# A minibinder for an enoyl-CoA hydratase-related protein

The binder covers a mostly helical surface of an enoyl-CoA hydratase-related protein from Kitasatospora herbaricolor, where aromatic rings, prolines and leucines lie among a few polar side chains.

Target sequence: MVIKLETVLVEIEGPVATISLDRPEKKNAMNPQMHADMNAALDEIEAAGGVKVVVVTGNGDSFSAGMDLEECFLRPYEDPMLFYRTNLVALRWFQRLKAFPAVTVAKVNGFAFGGGVLVTGICDLAVA

Starting binder sequence: NKRARAYLRVVRIIFRKYKKKGYSDEDLDLFKQITKEFLEFLIEVYGDEDFEELLEEFEEIFE

In silico complex, binder last:
């Protein structure tokens, strides 16, 4: 089963779900849409049932550059409530992934910084 | 923990703009609550070497 979201690709094959961050032209930087898509990805994996392993990886040359500077720095800098809401949505999927009832694996396929490194610390296992 | 300190710097900058815009006390409480939870999560994932100091620095932002 394949679910293509705006910034994330979800592939579920039997007991294994793979979440691929899919902003390769932005080095998979985490914008507000990606935080929303990660929450939706976890919803889809839960709804499918029977998933024993969740792999998080990056499409393209990078794993993730972390928070998108334009979306997370410039926009929240001018609108504090946007910063608050972005943090809320991001924290939600970070906490969900950390407590997820399956083995979580960060497949670090390339460059990781900021929030990207955070994901490697959240997962049960990290492989390069 | 350099990542938690970087987050605190961003929170401090944004809170200064928050104060100038005159948001409600309820909105301030939500802002502080969520940013504190995020900071605590960063400390949990990356390590807790300066936990007490980081929390003191956080509280100082809102004083």
């Amino acid at each position: 089963m394949v679910i293509k979201l705006e910034t994330v690709l979800v592939e579920i094959e039997g007991p294994v779900a793979t979440i691929s961050l899919d902003r390769p032209e932005k080095k998979n930087a985490m914008n507000p849409q990606m935080h929303a898509d990660m929450n939706a990805a976890l919803d889809e994996i839960e709804a499918a049932g029977g998933v024993k392993v969740v792999v998080v990886t990056g499409n393209g040359d990078s794993f993730s550059a972390g928070m998108d500077l334009e979306e997370c720095f410039l926009r929240p800098y001018e609108d504090p409530m946007l910063f608050y809401r972005t943090n809320l949505v991001a924290l939600r999927w970070f906490q969900r992934l950390k407590a997820f009832p399956a083995v979580t694996v960060a497949k670090v396929n390339g460059f990781a910084f900021g929030g990207g490194v955070l994901v490697t610390g959240i997962c049960d296992l990290a492989v390069a | 923990n350099k990542r938690a300190r970087a987050y605190l710097r961003v929170v401090r900058i944004i809170f200064r703009k928050y104060k100038k815009k005159g948001y409600s006390d309820e909105d301030l409480d939500l802002f502080k609550q969520i940013t504190k939870e995020f900071l605590e999560f960063l400390i949990e994932v990356y390590g807790d070497e300066d936990f007490e100091e980081l929390l003191e620095e956080f509280e100082e932002i809102f004083e």

The binder has 63 residues, and every residue numbered higher here belongs to the target. All structures and outcomes are computer predictions, unconfirmed by experiment. Each variant is made from, and compared with, the parent sequence, meaning the best design so far.

## R3L and Y18K

Q: True or false: R3L with Y18K weakens predicted binding.

A: True, it becomes weaker. In the parent sequence, Arg3 grazes target Val117 and Tyr18 rests on Pro80. The variant cannot be placed reliably, so its contacts offer no explanation. Neither change is kept.

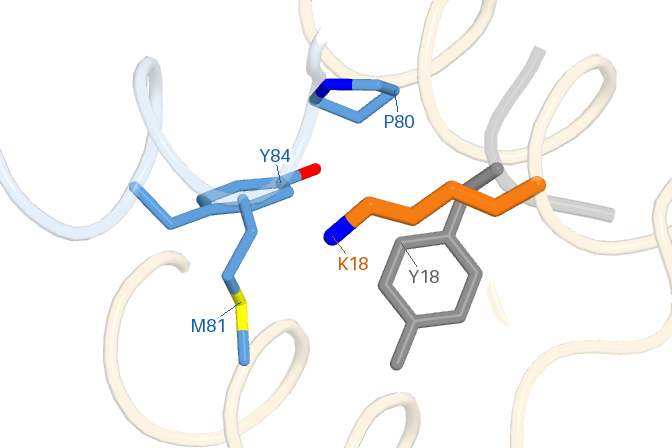
Y18K beside target Pro80, Met81 and Tyr84, with the old side chain gray, the new one orange and target residues blue. Only one of the repeated predictions is pictured each time, with dashes for its possible hydrogen bonds; only those that persist from model to model count as bonds in the text.

## I34L

Q: Which better describes the I34L variant: stronger than the parent sequence, or weaker?

A: Weaker, by prediction. On helix 2, both side chains meet target Tyr84, Asn87 and Leu88, but binder Tyr7 loses Asn87 and Val11 loses Phe83. Leucine's different branching may disturb how helix 1 sits. Ile34 stays.

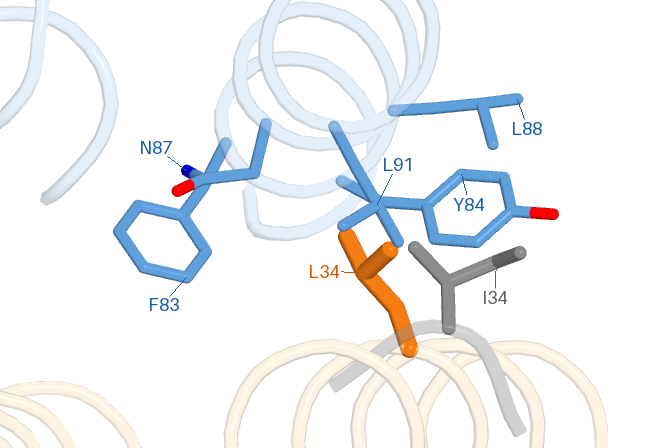
I34L among target Tyr84, Asn87 and Leu88.

## F41E and L42S

Q: Is F41E with L42S deleterious to binding?

A: Yes, severely so in the prediction. Phe41 lies against target Leu91, Phe94, Ile122 and their neighbors, and Leu42 against Leu118. The variant has no reliable placement, plausibly because polar side chains suit this oily patch poorly. Both changes are dropped.

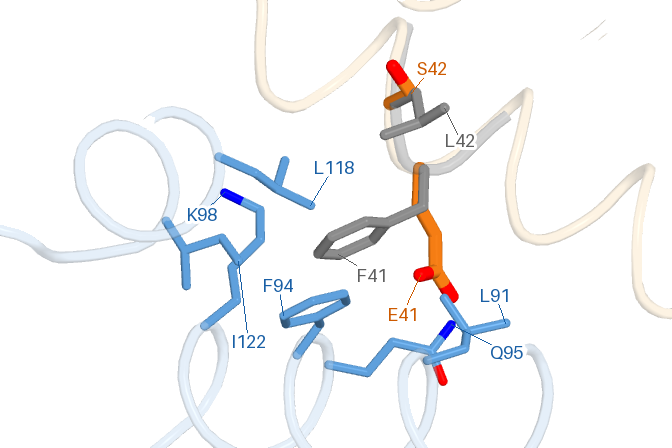
F41E and L42S laid onto the parent's pose, near target Leu91, Phe94, Leu118 and Ile122.

## Y23W and I34N

Q: Gain, loss or no change from Y23W with I34N?

A: A predicted loss. Trp23, in the binder's loop, preserves tyrosine's contact with target Pro80, while Asn34 keeps Tyr84 but gives up Asn87 and Leu88. Reduced nonpolar packing is a possible cause, though neither change is isolated. The parent sequence stands.

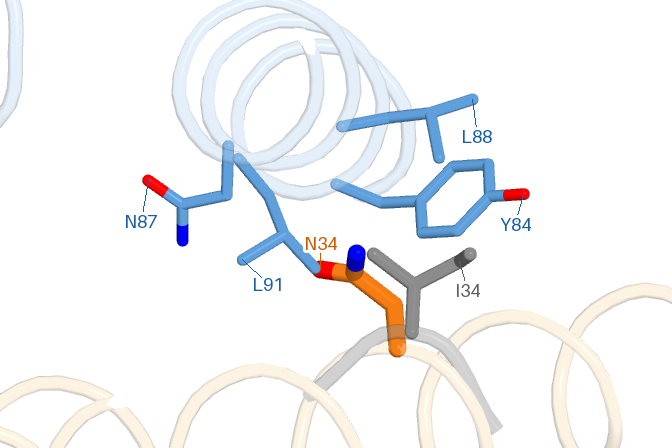
I34N beside target Tyr84, Asn87 and Leu88.

## Y18R

Q: Would the Y18R variant bind more weakly than the parent sequence, or more strongly?

A: More weakly, the prediction suggests. Arg18 retains the contact with target Pro80 and adds a hydrogen bond to the Tyr77 backbone. However, binder Ile13 leaves Tyr77, and Lys21 loses its bond to the Glu78 backbone. Those losses may outweigh the new bond. Tyr18 stays.

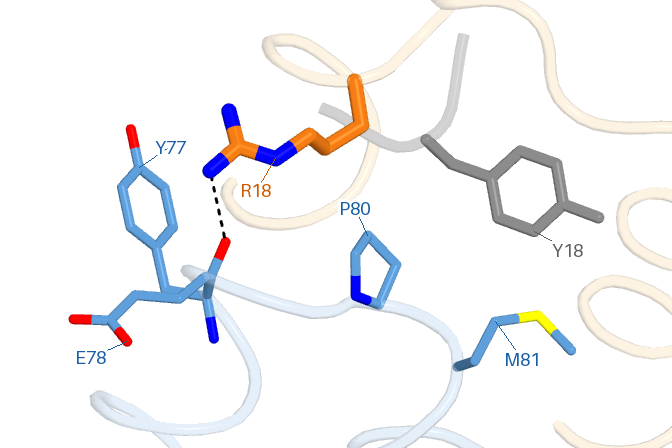
Y18R near target Tyr77, Glu78 and Pro80.

## Y46F

Q: Is the Y46F variant a weaker or stronger partner for the target?

A: Far stronger, as modelled. Removing the hydroxyl on helix 2 costs hydrogen bonds to the backbone of target Gly114 and Leu118, but the ring stays against Leu118. The binder shifts: Tyr18 now bonds to the Tyr77 and Asp79 backbone, and Tyr7 trades Asn87 for Leu69. The hydroxyl may have tethered a less favorable arrangement. Y46F is carried forward.

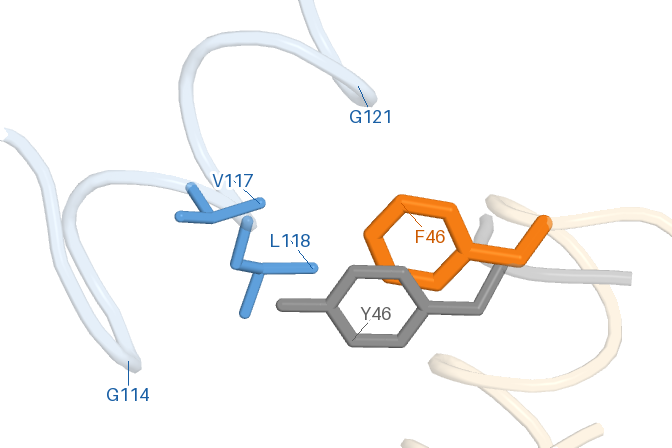
Y46F near target Gly114, Val117, Leu118 and Gly121.

## I14F and L30K

Q: True or false: I14F with L30K makes a weaker binder.

A: False; predicted binding barely shifts. Ile14 touches only target Phe73, whereas Phe14 also reaches Tyr77 and Phe83. Lys30, like leucine, meets Met81 and Tyr84. The added contacts bring no net benefit, and the pair is set aside.

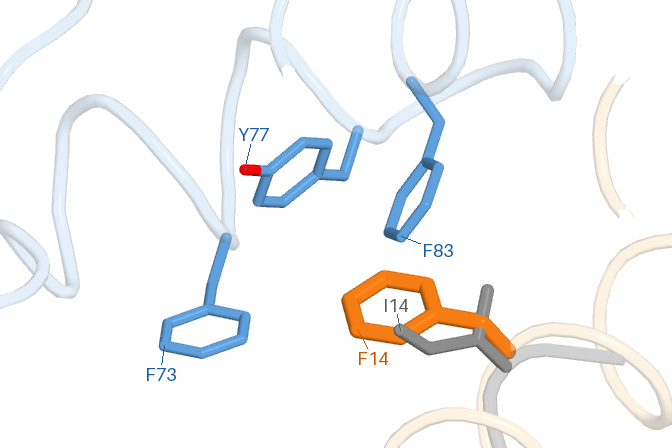
I14F among target Phe73, Tyr77 and Phe83.

## R3I

Q: Which better describes the R3I variant: a stronger binder or a weaker one?

A: Neither; it is predicted to bind equivalently. Ile3, early in helix 1, settles against target Val117, which arginine only brushes. Binder Phe38 gains Leu91 while Tyr7 loses Leu69, perhaps an even trade. Arg3 stays.

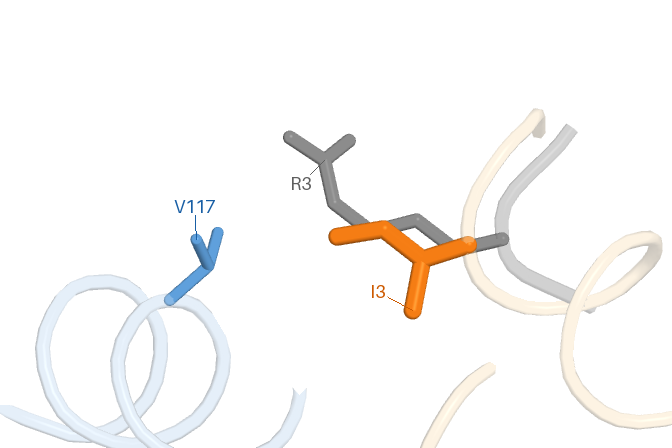
R3I beside target Val117.

## K17G and L30G

Q: Is K17G with L30G deleterious to binding?

A: No; it is predicted to be advantageous. Position 17 gives up target Phe73, and position 30 loses Met81 and nearly all contact with Tyr84. Meanwhile, binder Tyr18 gains packing with Tyr77, Leu28 with Pro80 and Phe38 with Leu91. Less bulk may let the helices seat better. Both changes are carried forward, their separate contributions unknown.

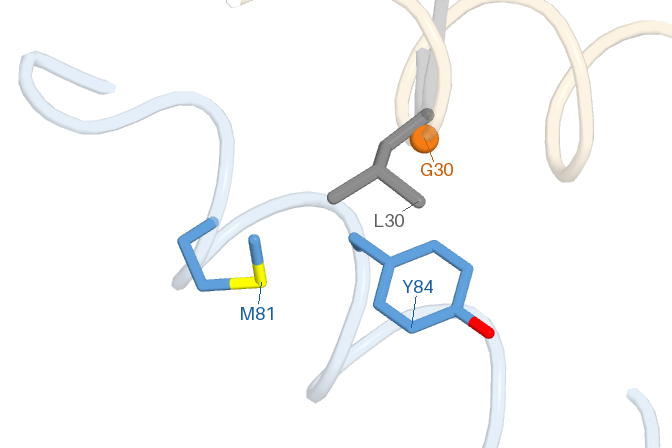
L30G beside target Met81 and Tyr84.

## Y18R and T35I

Q: Gain, loss or no change from Y18R with T35I?

A: A large predicted loss. In the parent sequence, Tyr18 lies along target Tyr77, Asp79 and Pro80, and Thr35 meets Phe83. The variant's placement is too uncertain to read. The earlier Y18R result makes arginine a suspect without clearing Ile35. Neither is kept.

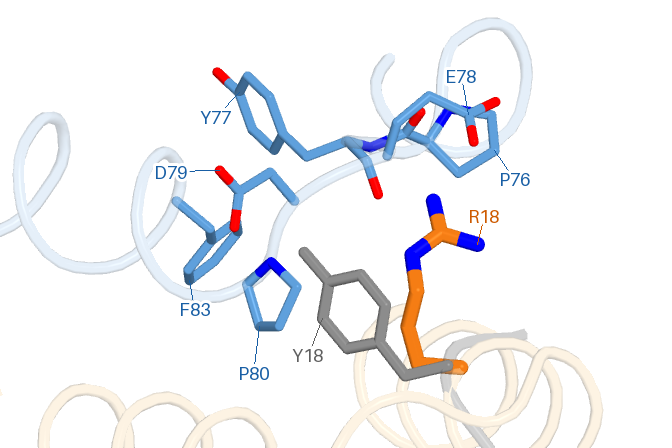
Y18R laid onto the parent's pose, near target Tyr77, Asp79 and Pro80.

## K21E and I34L

Q: Would the variant with K21E and I34L bind more weakly or more strongly?

A: Much more weakly, by prediction. Lys21 skims target Tyr77 and Glu78, whereas Glu21 makes no lasting contact and may be repelled by Glu78. Leu34, already unfavorable alone, loses isoleucine's contact with Phe83. Both changes are dropped.

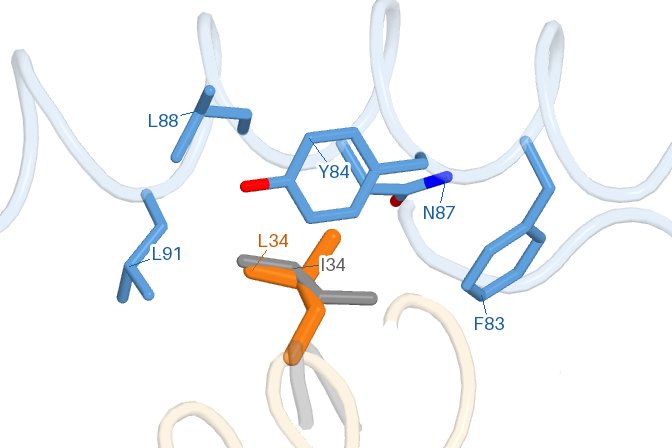
I34L among target Phe83, Tyr84, Asn87 and Leu88.

## K21R and L42I

Q: Is the variant with K21R and L42I a weaker or stronger partner?

A: Apparently neither, as computed. Arg21 engages more than lysine, bonding to the target's Tyr77 backbone and leaning on Glu78, while Ile42 largely withdraws from Leu118. These effects may cancel. The parent sequence stands.

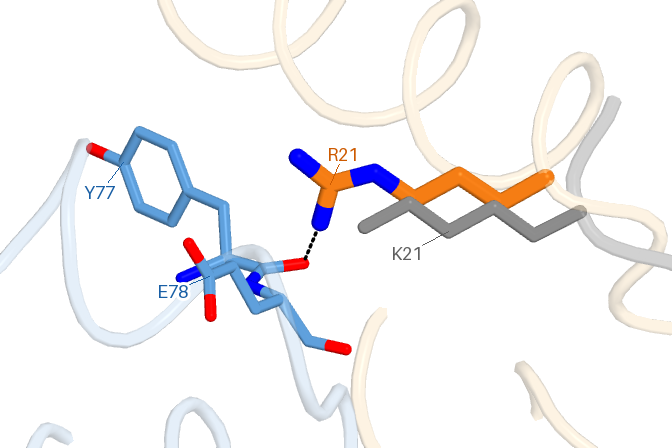
K21R beside target Tyr77 and Glu78.

## I13E and G30F

Q: True or false: I13E with G30F makes a weaker binder.

A: True, predicted binding falls sharply. Neither side chain at 13 holds a target contact. Phe30 presses on target Tyr84, which glycine hardly reaches, but binder Tyr18, Leu28 and Thr35 lose Asp79, Pro80 and Phe83, respectively. The ring may act as a wedge, though Glu13 could also contribute. Neither is kept.

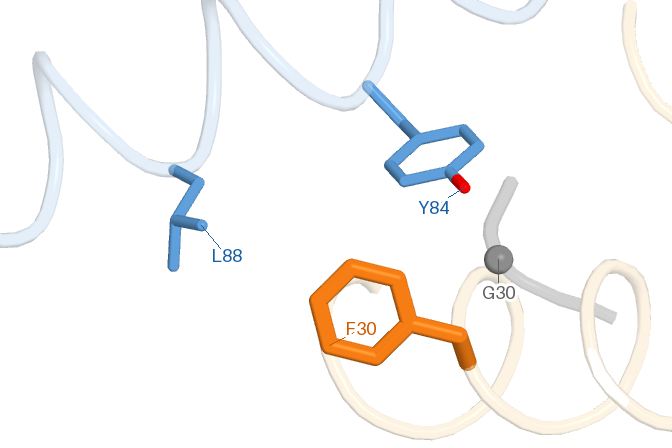
G30F near target Tyr84 and Leu88.

## Q33M

Q: Which better describes the Q33M variant: stronger than the parent sequence, or weaker?

A: Neither; modelled binding is about equal. Met33 on helix 2 turns a glancing contact with target Tyr84 into fuller packing, which seems to add little. Gln33 stays.

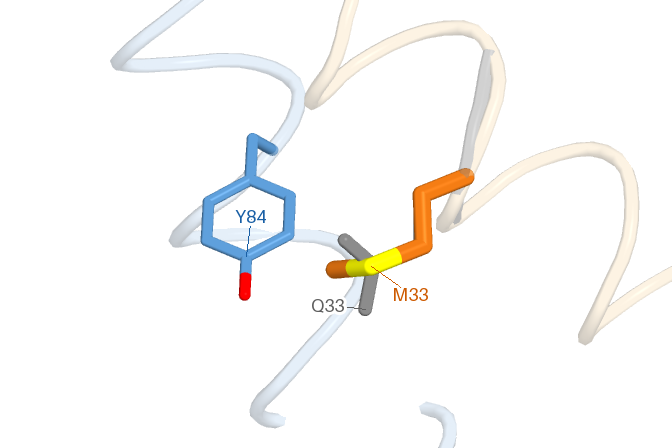
Q33M beside target Tyr84.

## Y18W and Y23L

Q: Is Y18W with Y23L deleterious to binding?

A: Yes, it is predicted to be highly deleterious. Trp18 keeps the bond to the target's Tyr77 backbone but exchanges Asp79 for Phe83. Leu23 still meets Pro80 but cannot make tyrosine's hydrogen bond to the Glu78 backbone. A poorer fit around these acidic residues may be responsible. Both tyrosines stay.

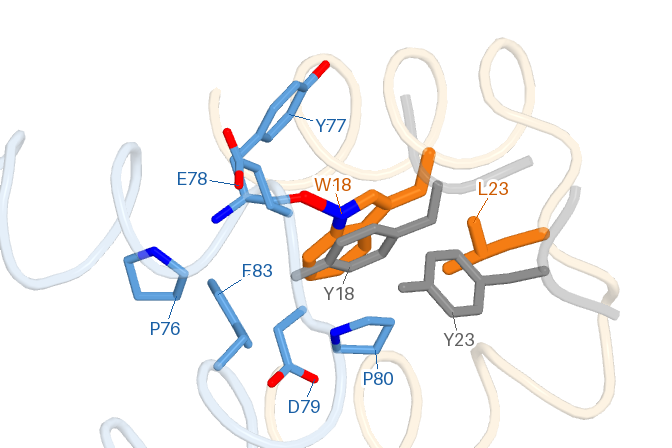
Y18W and Y23L near target Tyr77, Glu78, Asp79, Pro80 and Phe83.

## F38Y and L42G

Q: Gain, loss or no change from F38Y with L42G?

A: A large computed loss. Tyr38 keeps target Phe94 and Leu118 but loses Leu91, and Gly42 retains little of leucine's contact with Leu118. Adding a hydroxyl and removing a side chain could each spoil this nonpolar patch. The pair is dropped.

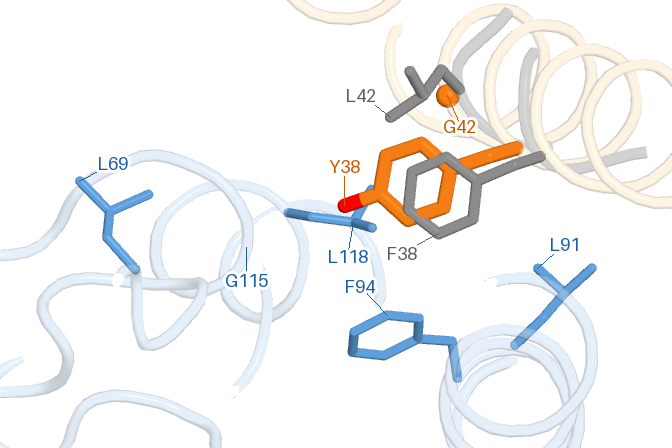
F38Y and L42G near target Leu91, Phe94 and Leu118.

## I14F and G17H

Q: Would the variant with I14F and G17H bind more weakly or more strongly?

A: More strongly, the prediction suggests. Ile14 here touches only target Phe83; Phe14 adds Phe73, Pro76 and Tyr77. Where glycine has no lasting contact, His17 rests on Tyr77 and hydrogen bonds to both Tyr77 and Glu78. Binder Lys21 gains a bond to the Glu78 backbone, while Tyr18 loses its bond to Tyr77. Since I14F is neutral alongside L30K, histidine or the altered surroundings may matter. Both changes are carried forward.

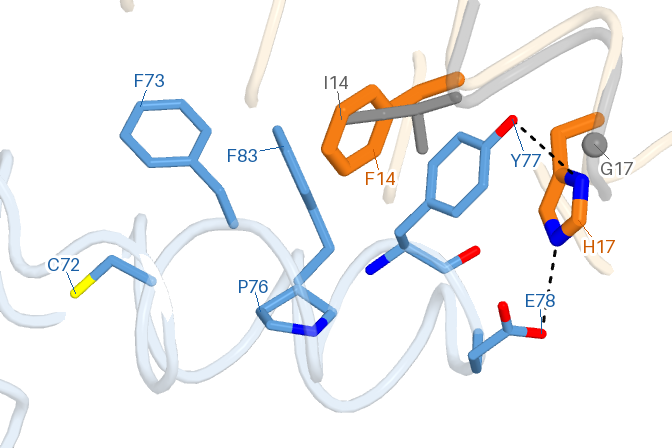
I14F and G17H near target Phe73, Pro76, Tyr77, Glu78 and Phe83.

## R3I and F31H

Q: Is the variant with R3I and F31H a weaker or stronger partner?

A: Weaker, as modelled. Ile3, like arginine, touches target Val117. His31 abandons phenylalanine's contact with Phe83 for Pro80 and Tyr84, bonding to the Pro80 backbone. R3I alone is neutral in an earlier parent sequence, so lost aromatic packing is the likelier cause. Neither change is kept.

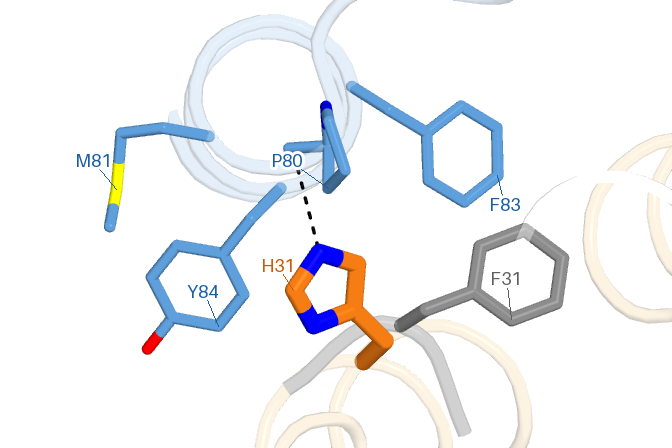
F31H among target Pro80, Met81, Phe83 and Tyr84.

## Y46F, L30G, I14F and K17H together

The best design carries these four changes, with His17 reached by way of glycine. It is predicted to bind far better than the start, with a confidently modelled interface.

Final sequence: NKRARAYLRVVRIFFRHYKKKGYSDEDLDGFKQITKEFLEFLIEVFGDEDFEELLEEFEEIFE

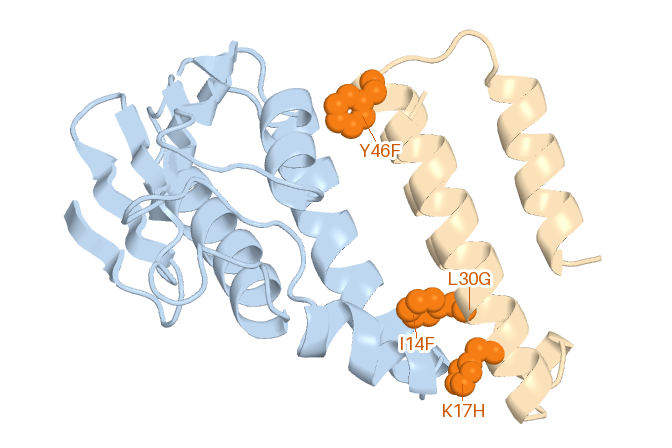
The whole final complex, with the target pale blue, the binder pale orange and side chains that differ from the start as orange spheres.

## What this target wants from a binder

Along binder helix 2, the predictions favor nonpolar side chains: Phe38, Phe41, Leu42, Val45 and Phe46 cover the patch around target Leu91, Phe94, Leu118 and Ile122. Phenylalanine over tyrosine at 46 is the clearest single preference. Near target Phe83 and Tyr84, they favor Phe31, beta-branched Ile34 and, less certainly, minimal bulk at 30.

Around target Tyr77 to Pro80, they favor rings and hydrogen bond partners, supplied by binder Phe14, His17, Tyr18 and Tyr23, with a positive side chain at 21 facing Glu78.

The predictions argue against Leu34 and Arg18 and, on the evidence of paired changes, against polar replacements in the nonpolar patch, a negative charge at 21 or a large ring at 30. They also caution against adding a hydrogen bond at the expense of neighboring packing.